# Mutational analysis of a minibinder against Mucin-6

The target was human Mucin-6 (MUC6).

Target sequence: GHCSLEGGSFVTTFDARPYRFHGTCTYILLQSPQLPEDGALMAVYDKSGVSHSETSLVAVVYLSRQDKIVISQDEVVTNNGEAKWLPYKTRNITVFRQTSTHLQMATSFGLELVVQLRPIFQAYVTVGPQFRGQTRGLCGNFNGDTTDDFTTSMGIAEGTASLFVDSWRAGNCPAALERETDPCS

Starting minibinder sequence: DTLRKLARVLYWLAVMLMWEAERAFEAGNFEEAFRLAEEAGELIEYAIKLAEEAIKEGDTDPETEELLKEAEKLAKEVERFIAKVAEEL

The two are predicted to dock like this:
Amino acid sequence: GHCSLEGGSFVTTFDARPYRFHGTCTYILLQSPQLPEDGALMAVYDKSGVSHSETSLVAVVYLSRQDKIVISQDEVVTNNGEAKWLPYKTRNITVFRQTSTHLQMATSFGLELVVQLRPIFQAYVTVGPQFRGQTRGLCGNFNGDTTDDFTTSMGIAEGTASLFVDSWRAGNCPAALERETDPCS
Amino acid sequence: DTLRKLARVLYWLAVMLMWEAERAFEAGNFEEAFRLAEEAGELIEYAIKLAEEAIKEGDTDPETEELLKEAEKLAKEVERFIAKVAEEL
Repeated sequence: GHCSLEGGSFVTTFDARPYRFHGTCTYILLQSPQLPEDGALMAVYDKSGVSHSETSLVAVVYLSRQDKIVISQDEVVTNNGEAKWLPYKTRNITVFRQTSTHLQMATSFGLELVVQLRPIFQAYVTVGPQFRGQTRGLCGNFNGDTTDDFTTSMGIAEGTASLFVDSWRAGNCPAALERETDPCS
Repeated sequence: DTLRKLARVLYWLAVMLMWEAERAFEAGNFEEAFRLAEEAGELIEYAIKLAEEAIKEGDTDPETEELLKEAEKLAKEVERFIAKVAEEL
């Protein structure tokens, strides 16, 4: 399964459902029982440029009981709050520079993250077949059905991206719906 | 510049740990909530020091001052949360 975080807050789910949102928050991208140590992948979005409500990805975070890995658009890589030089390896996770413009986090548990640093900070999430039907978050539920990919944290399938995205916030931040009232339509 | 960038990462991590601490508190897992909040507090204290050092070294980017203000606000919220959790221990 493939999930992508591109450009100005464009997302494509594991079931290939595209959507866009405007938000300046931390969001749960992927939760699954297949991730060890209560692992979750999260995304941080912030304002971009001089646009009123335009937002973009600024960091990707893998959180578990053992590892708390942050990869920022400024090429800062940390684990558990400590800056790391690449390549960086734990028992189950390796973070390395794939090319001059891309970093990769490879894992033994079927999660792969590729981060494009330039020209635009973007992320590409790949999960193995064991994740099928067992994912939650902004990347959808990976069940082969796009009609319920906008399932909220409460288990309710929504028809709009903004309500879905707001439910996956992991922090105190303005709701995505309020940002959609910006004249950029 | 480098100091501001690291401070920002630590701030984001602290926000996420506090979100987890609040979920643990709501679930009645008070030891876990306390531990997560203490970790968040340590990260935010470090972020504040880095942001203050960046300003002292001549970082004039307004984002740095805003980060410092938000980090100080979060630090107070963490302290209040820790006190609340401690009452349940």

All structures and effects on binding described here were computed, and none was measured.

## The middle of helix 1 and positions on helix 2

The predicted effect of the binder mutations Met16Val+Leu50Phe on binding was roughly neutral. Met16, on helix 1, had rested against target residues Thr26, Met42, Val61 and Leu63, a largely hydrophobic patch. The shorter valine kept these contacts except the one with Val61. Position 50, on helix 2, made no lasting contact with the target as either leucine or phenylalanine, and elsewhere binder Arg8 lost its salt bridge to target Asp74. The starting sequence remained the working design.

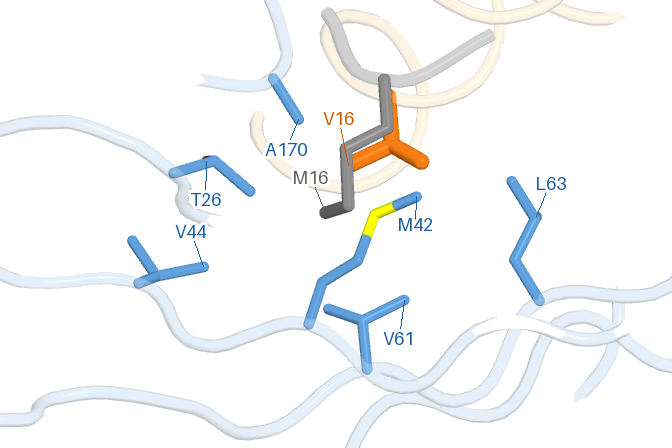
Met16Val is shown with the old side chain in gray, the new one in orange and target residues, including Thr26, Met42, Val61 and Leu63, in blue. In every panel, a dashed line is a polar contact in that particular model; the text goes by what most predictions agree on, which may be fewer bonds.

The Met16Val+Tyr46Phe mutant was predicted to bind far more tightly than the working design. Val16 lay against target Met42 and Leu63, giving up the methionine's contacts with Thr26 and Val61, and binder Arg8 again lost its salt bridge. On helix 2, Tyr46 had grazed target Gly81, whereas phenylalanine, which lacks the hydroxyl group, made no lasting contact. These losses did not explain so large a gain, and neither mutation could be credited alone. Both were carried forward in the new working design.

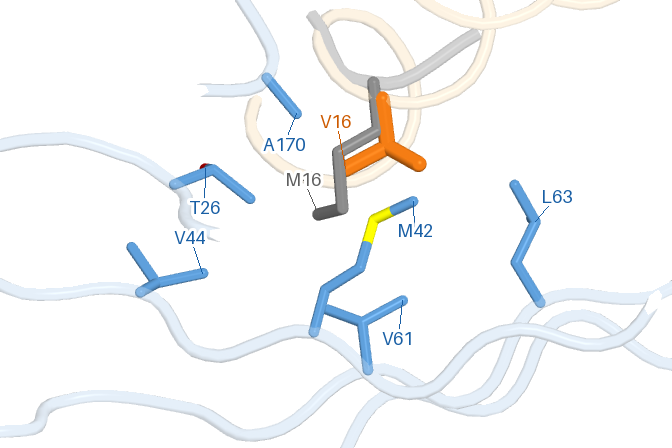
Met16Val is shown beside target Thr26, Met42, Val44, Val61, Leu63 and Ala170.

Modelled engagement of the target by the Thr2Arg+Val15Ser+Phe46Tyr mutant waned sharply. On helix 1, Arg2 formed a salt bridge with target Glu75, where threonine had found no partner. Ser15 exchanged valine's faint contacts with target Ala170 and Gly171 for a hydrogen bond to the backbone of Asn172, and binder Tyr46 brushed target Asn80 and Gly81.

The binder also shifted on the target. Its Lys5 gained a salt bridge to target Asp74, but its Val9 left target Val76 and Thr78 for Val77, and its Leu13 parted from target Lys68. The new polar contacts apparently did not repay the disturbed packing of helix 1, and the mutant was set aside.

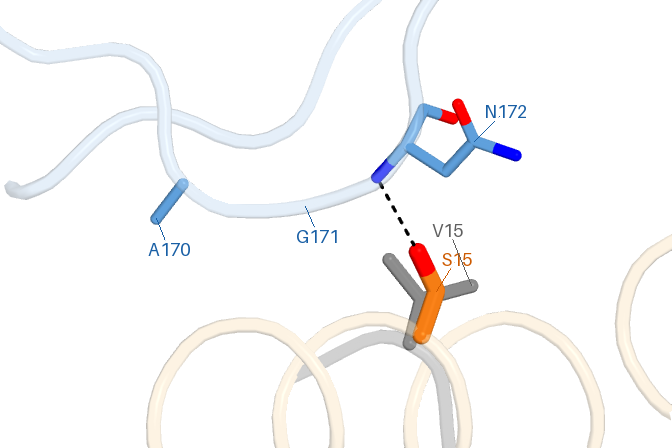
Val15Ser is shown with target Ala170, Gly171 and Asn172.

Phe46Tyr+Leu50Trp was computed to be a large regression from the working design. Both helix 2 positions had been free of lasting contacts, but Tyr46 now pressed against target loop residues Gly81 and Glu82, and Trp50 formed a hydrogen bond to the Gly81 backbone. Again the binder moved. Its Thr2 and Leu6 met target Asp74 and Thr78, respectively, while its Asp1 approached the like charge of Asp74. Binder Val9 lost target Val76 and Thr78, and binder Trp12 lost target Val58. The bulky tryptophan may have levered helix 1 out of place, although it was not tested alone. Neither mutation was kept.

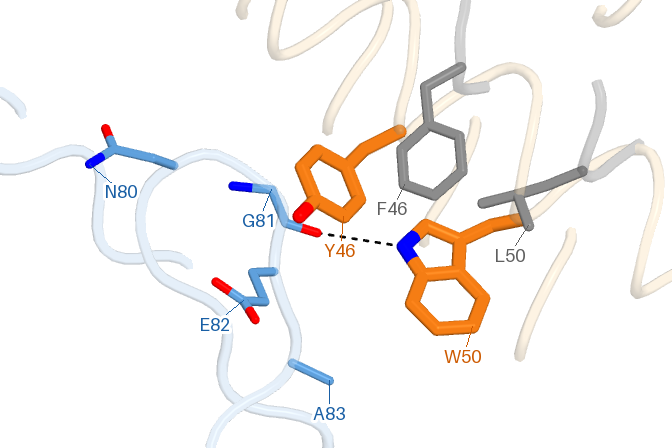
Phe46Tyr+Leu50Trp is shown with target Asn80, Gly81, Glu82 and Ala83.

## The early turns of helix 1

Leu6Phe+Phe46Tyr left the design a slightly stronger binder in the prediction. Leu6 had only skimmed target Val76 and Thr78, whereas the larger phenylalanine settled against Thr78 and Ala83, whose methyl groups offer nonpolar surface to an aromatic ring. Position 46 had no lasting contact before or after. The added packing was therefore a plausible, though unisolated, source of the gain, and tyrosine at 46 was evidently not enough to cause the preceding losses. The working design now carried Leu6Phe+Met16Val, with the original Tyr46 restored.

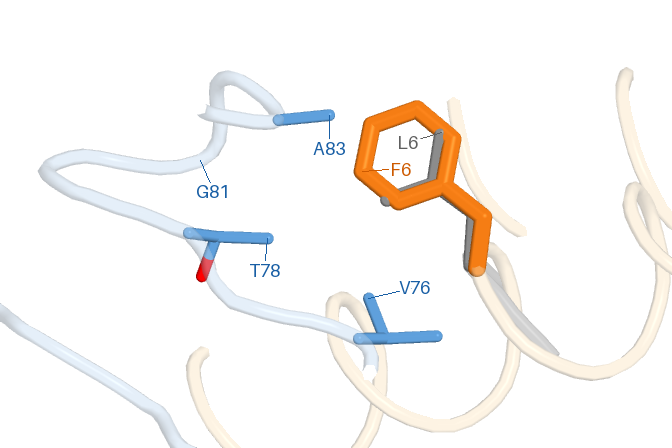
Leu6Phe is shown with target Val76, Thr78, Gly81 and Ala83.

The computed effect of Phe6Leu+Arg23Lys on binding was about neutral. Leucine only brushed target Val76, Thr78 and Ala83, in place of the ring's closer packing. Position 23, further along helix 1, stayed positively charged and had no stable partner on the target. Any advantage of Phe6 thus appeared small. The working design was unchanged.

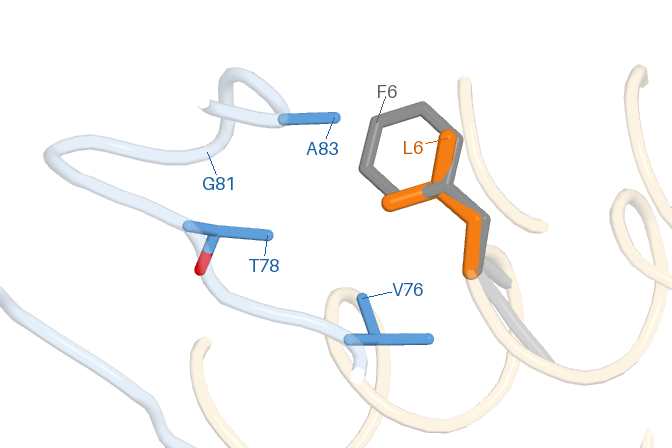
Phe6Leu is shown beside target Val76, Thr78, Gly81 and Ala83.

The Arg8Gln mutant was predicted to bind far more loosely than the working design. Neither Arg8 nor its replacement held a persistent contact with the target, so direct contacts did not explain the loss. Nearby packing changed, however: binder Phe6 moved from target Ala83 to Gly81 and Glu82, binder Val9 lost target Thr78, binder Leu13 lost target Val70, and binder Leu17 gained target Leu63. Since Arg8 had paired with target Asp74 in the starting design, its charge may have helped to position the helix through longer-range attraction. Arg8 was retained.

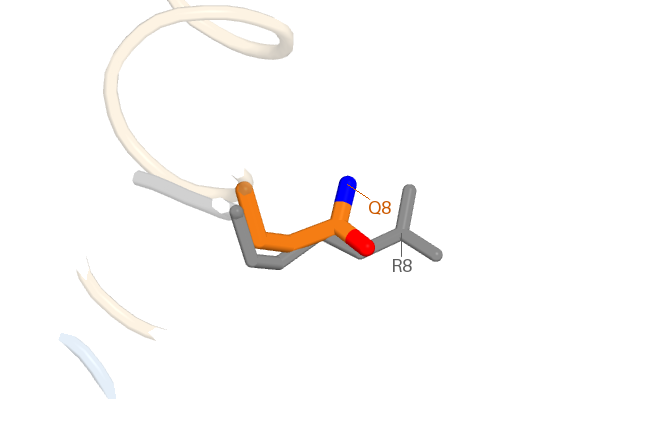
Arg8Gln is shown with no target residue close enough to be drawn.

Predicted engagement of the target by the Phe6Leu+Tyr11Trp mutant persisted essentially unchanged. Leu6 again made only glancing contact with target Val76, Thr78 and Ala83. Tyr11, on helix 1, had lightly touched target Pro174, and tryptophan found no lasting partner. Binder Leu13 lost target Val70 and binder Trp19 lost target Met42, suggesting that those particular contacts were dispensable. The mutations were not adopted.

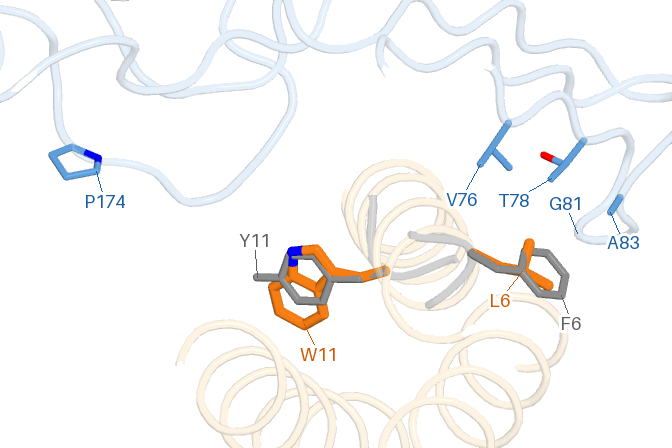
Phe6Leu+Tyr11Trp is shown with target Val76, Thr78, Gly81, Ala83 and Pro174.

## The target's Glu82 loop and Asp74

Tyr46Arg was a slight predicted improvement on the working design. Where tyrosine had made no lasting contact, arginine reached from helix 2 to form a hydrogen bond with the backbone of target Gly81 and a salt bridge with Glu82. Its long side chain ends in a positively charged group that donates hydrogen bonds, which suits a loop presenting backbone carbonyls beside an acidic residue. As the only change, this mutation could be credited with the gain, probably through those interactions. Arg46 joined the working design.

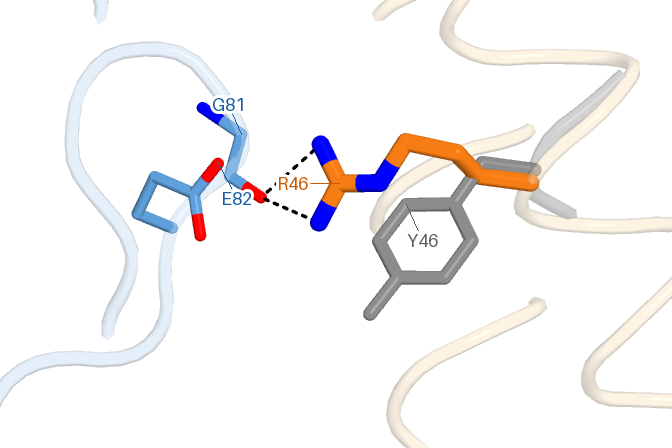
Tyr46Arg is shown with target Gly81 and Glu82.

Phe6Leu+Val15Ile+Arg46Tyr left the design an about equally good binder in the model. Packing at position 6 loosened as before, and Tyr46 merely grazed target Gly81, without arginine's hydrogen bond or salt bridge. Ile15 skimmed target Gly171 and Asn172, where valine had skimmed only Gly171. Elsewhere, binder Glu39 gained a salt bridge to target Lys68, which may have offset the losses. The working design stood.

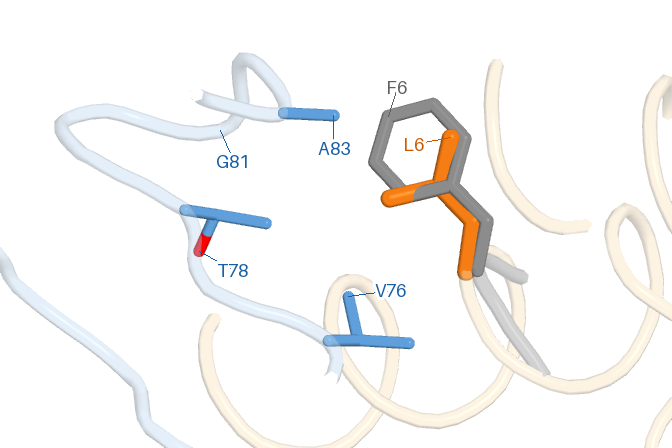
Phe6Leu is shown near target Val76, Thr78, Gly81 and Ala83.

The effect of Arg8Lys+Met18Leu+Glu63Gln on predicted binding was close to neutral. Lys8 formed a salt bridge with target Asp74 that arginine lacked in the working design. Position 18 on helix 1 and position 63 on helix 3 had no stable target contacts before or after. Binder Glu70 came to rest against target Pro174 and Ala175, with a hydrogen bond to the latter's backbone, but no net benefit followed. Tolerance of lysine, in contrast to glutamine, was consistent with a preference for positive charge at position 8. None of these mutations was kept.

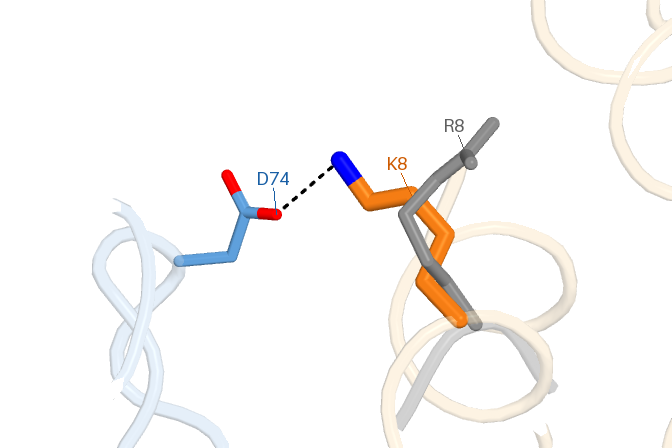
Arg8Lys is shown with target Asp74.

The Phe6Leu+Arg46Tyr+Glu77Gln mutant was expected to bind slightly more loosely than the working design. Leu6 made only faint contact with target Val76 and Thr78, and Tyr46 replaced arginine's polar interactions with a light touch on target Gly81. Binder position 77, on helix 3, had no lasting contact in either form. Binder Glu39 gained no salt bridge this time, which might explain why the same reversions now came with a small cost. Phe6 and Arg46 stayed in the working design.

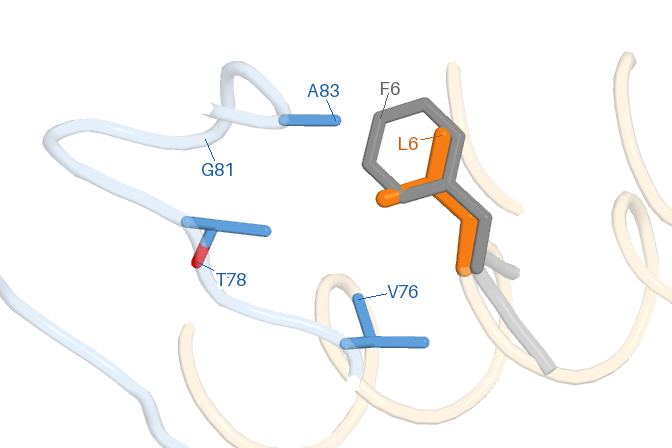
Phe6Leu is shown alongside target Val76, Thr78, Gly81 and Ala83.

## The amino terminus and the hydrophobic face of helix 1

Computed engagement of the target by the Asp1Ser mutant intensified slightly. Neither residue, in the loop preceding helix 1, made a lasting contact, so the contacts offered no explanation. Removing a negative charge may have eased repulsion from target Asp74, which binder Asp1 had approached in the shifted Phe46Tyr+Leu50Trp complex. Ser1 was carried forward.

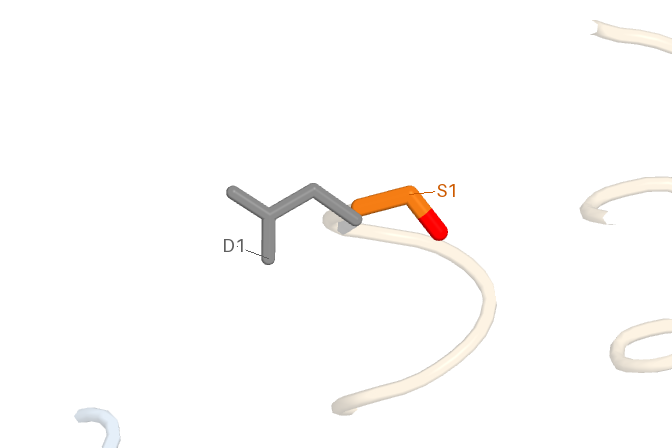
Asp1Ser is shown with no target residue near enough to be drawn.

Val16Ile+Arg46Leu was a predicted regression from the working design. Isoleucine kept valine's contacts with target Thr26, Met42 and Leu63 and added Val61. Nonpolar Leu46, however, lost the hydrogen bond to target Gly81 and the salt bridge to Glu82. Binder Phe6 moved from target Thr78 to Val76, and binder Glu20 lost target Leu63. Closer contact between binder Val15 and target Gly171, and a salt bridge from binder Glu39 to target Lys68, did not compensate. Losing Arg46 probably contributed, but mutants with tyrosine there had lost little or nothing, so either new side chain may have carried its own cost. The mutant was discarded.

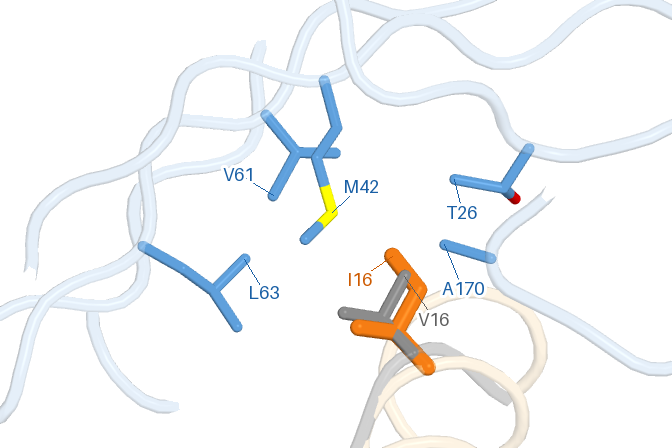
Val16Ile is shown with target Thr26, Met42, Val61, Leu63 and Ala170.

## The interface as a whole

The best design carried Asp1Ser+Leu6Phe+Met16Val+Tyr46Arg. It was predicted to bind far better than the starting design, and its interface was modelled with confidence.

Final sequence: STLRKFARVLYWLAVVLMWEAERAFEAGNFEEAFRLAEEAGELIERAIKLAEEAIKEGDTDPETEELLKEAEKLAKEVERFIAKVAEEL

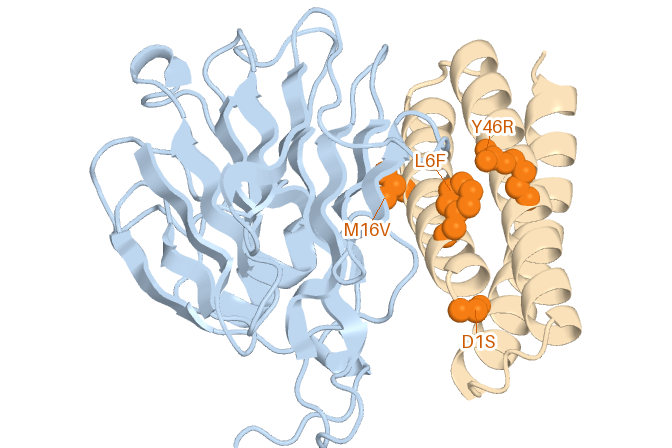
The final complex is shown with the target in pale blue, the binder in pale orange and the side chains that differ from the start as orange spheres.

The predictions favored a binder that laid a hydrophobic face of helix 1 across the target's strands. Binder Val9 covered target Val70, Val76 and Thr78, binder Trp12 covered target Val44, Val58 and Ala59, and binder Leu13 met target Val70. Binder Leu10, Leu17 and Trp19 extended this face to target Gly81, Lys68 and the Ala170–Gly171 segment, respectively. None of these binder positions was mutated, so their importance was inferred from the structures. A compact valine at binder position 16 suited target Thr26, Met42 and Leu63, while phenylalanine at 6, against target Thr78, offered at most a modest advantage.

Around this face, the predictions favored arginine at binder position 46 for target Gly81 and Glu82, a positive side chain at binder position 8, and serine over aspartate at the amino terminus. They argued against glutamine at 8, isoleucine at 16 combined with leucine at 46, and, more tentatively, a bulky aromatic residue at 50. Every large predicted loss coincided with binder Val9 leaving target Thr78, so new hydrogen bonds and salt bridges appeared to be a poor trade whenever they came with displacement of helix 1.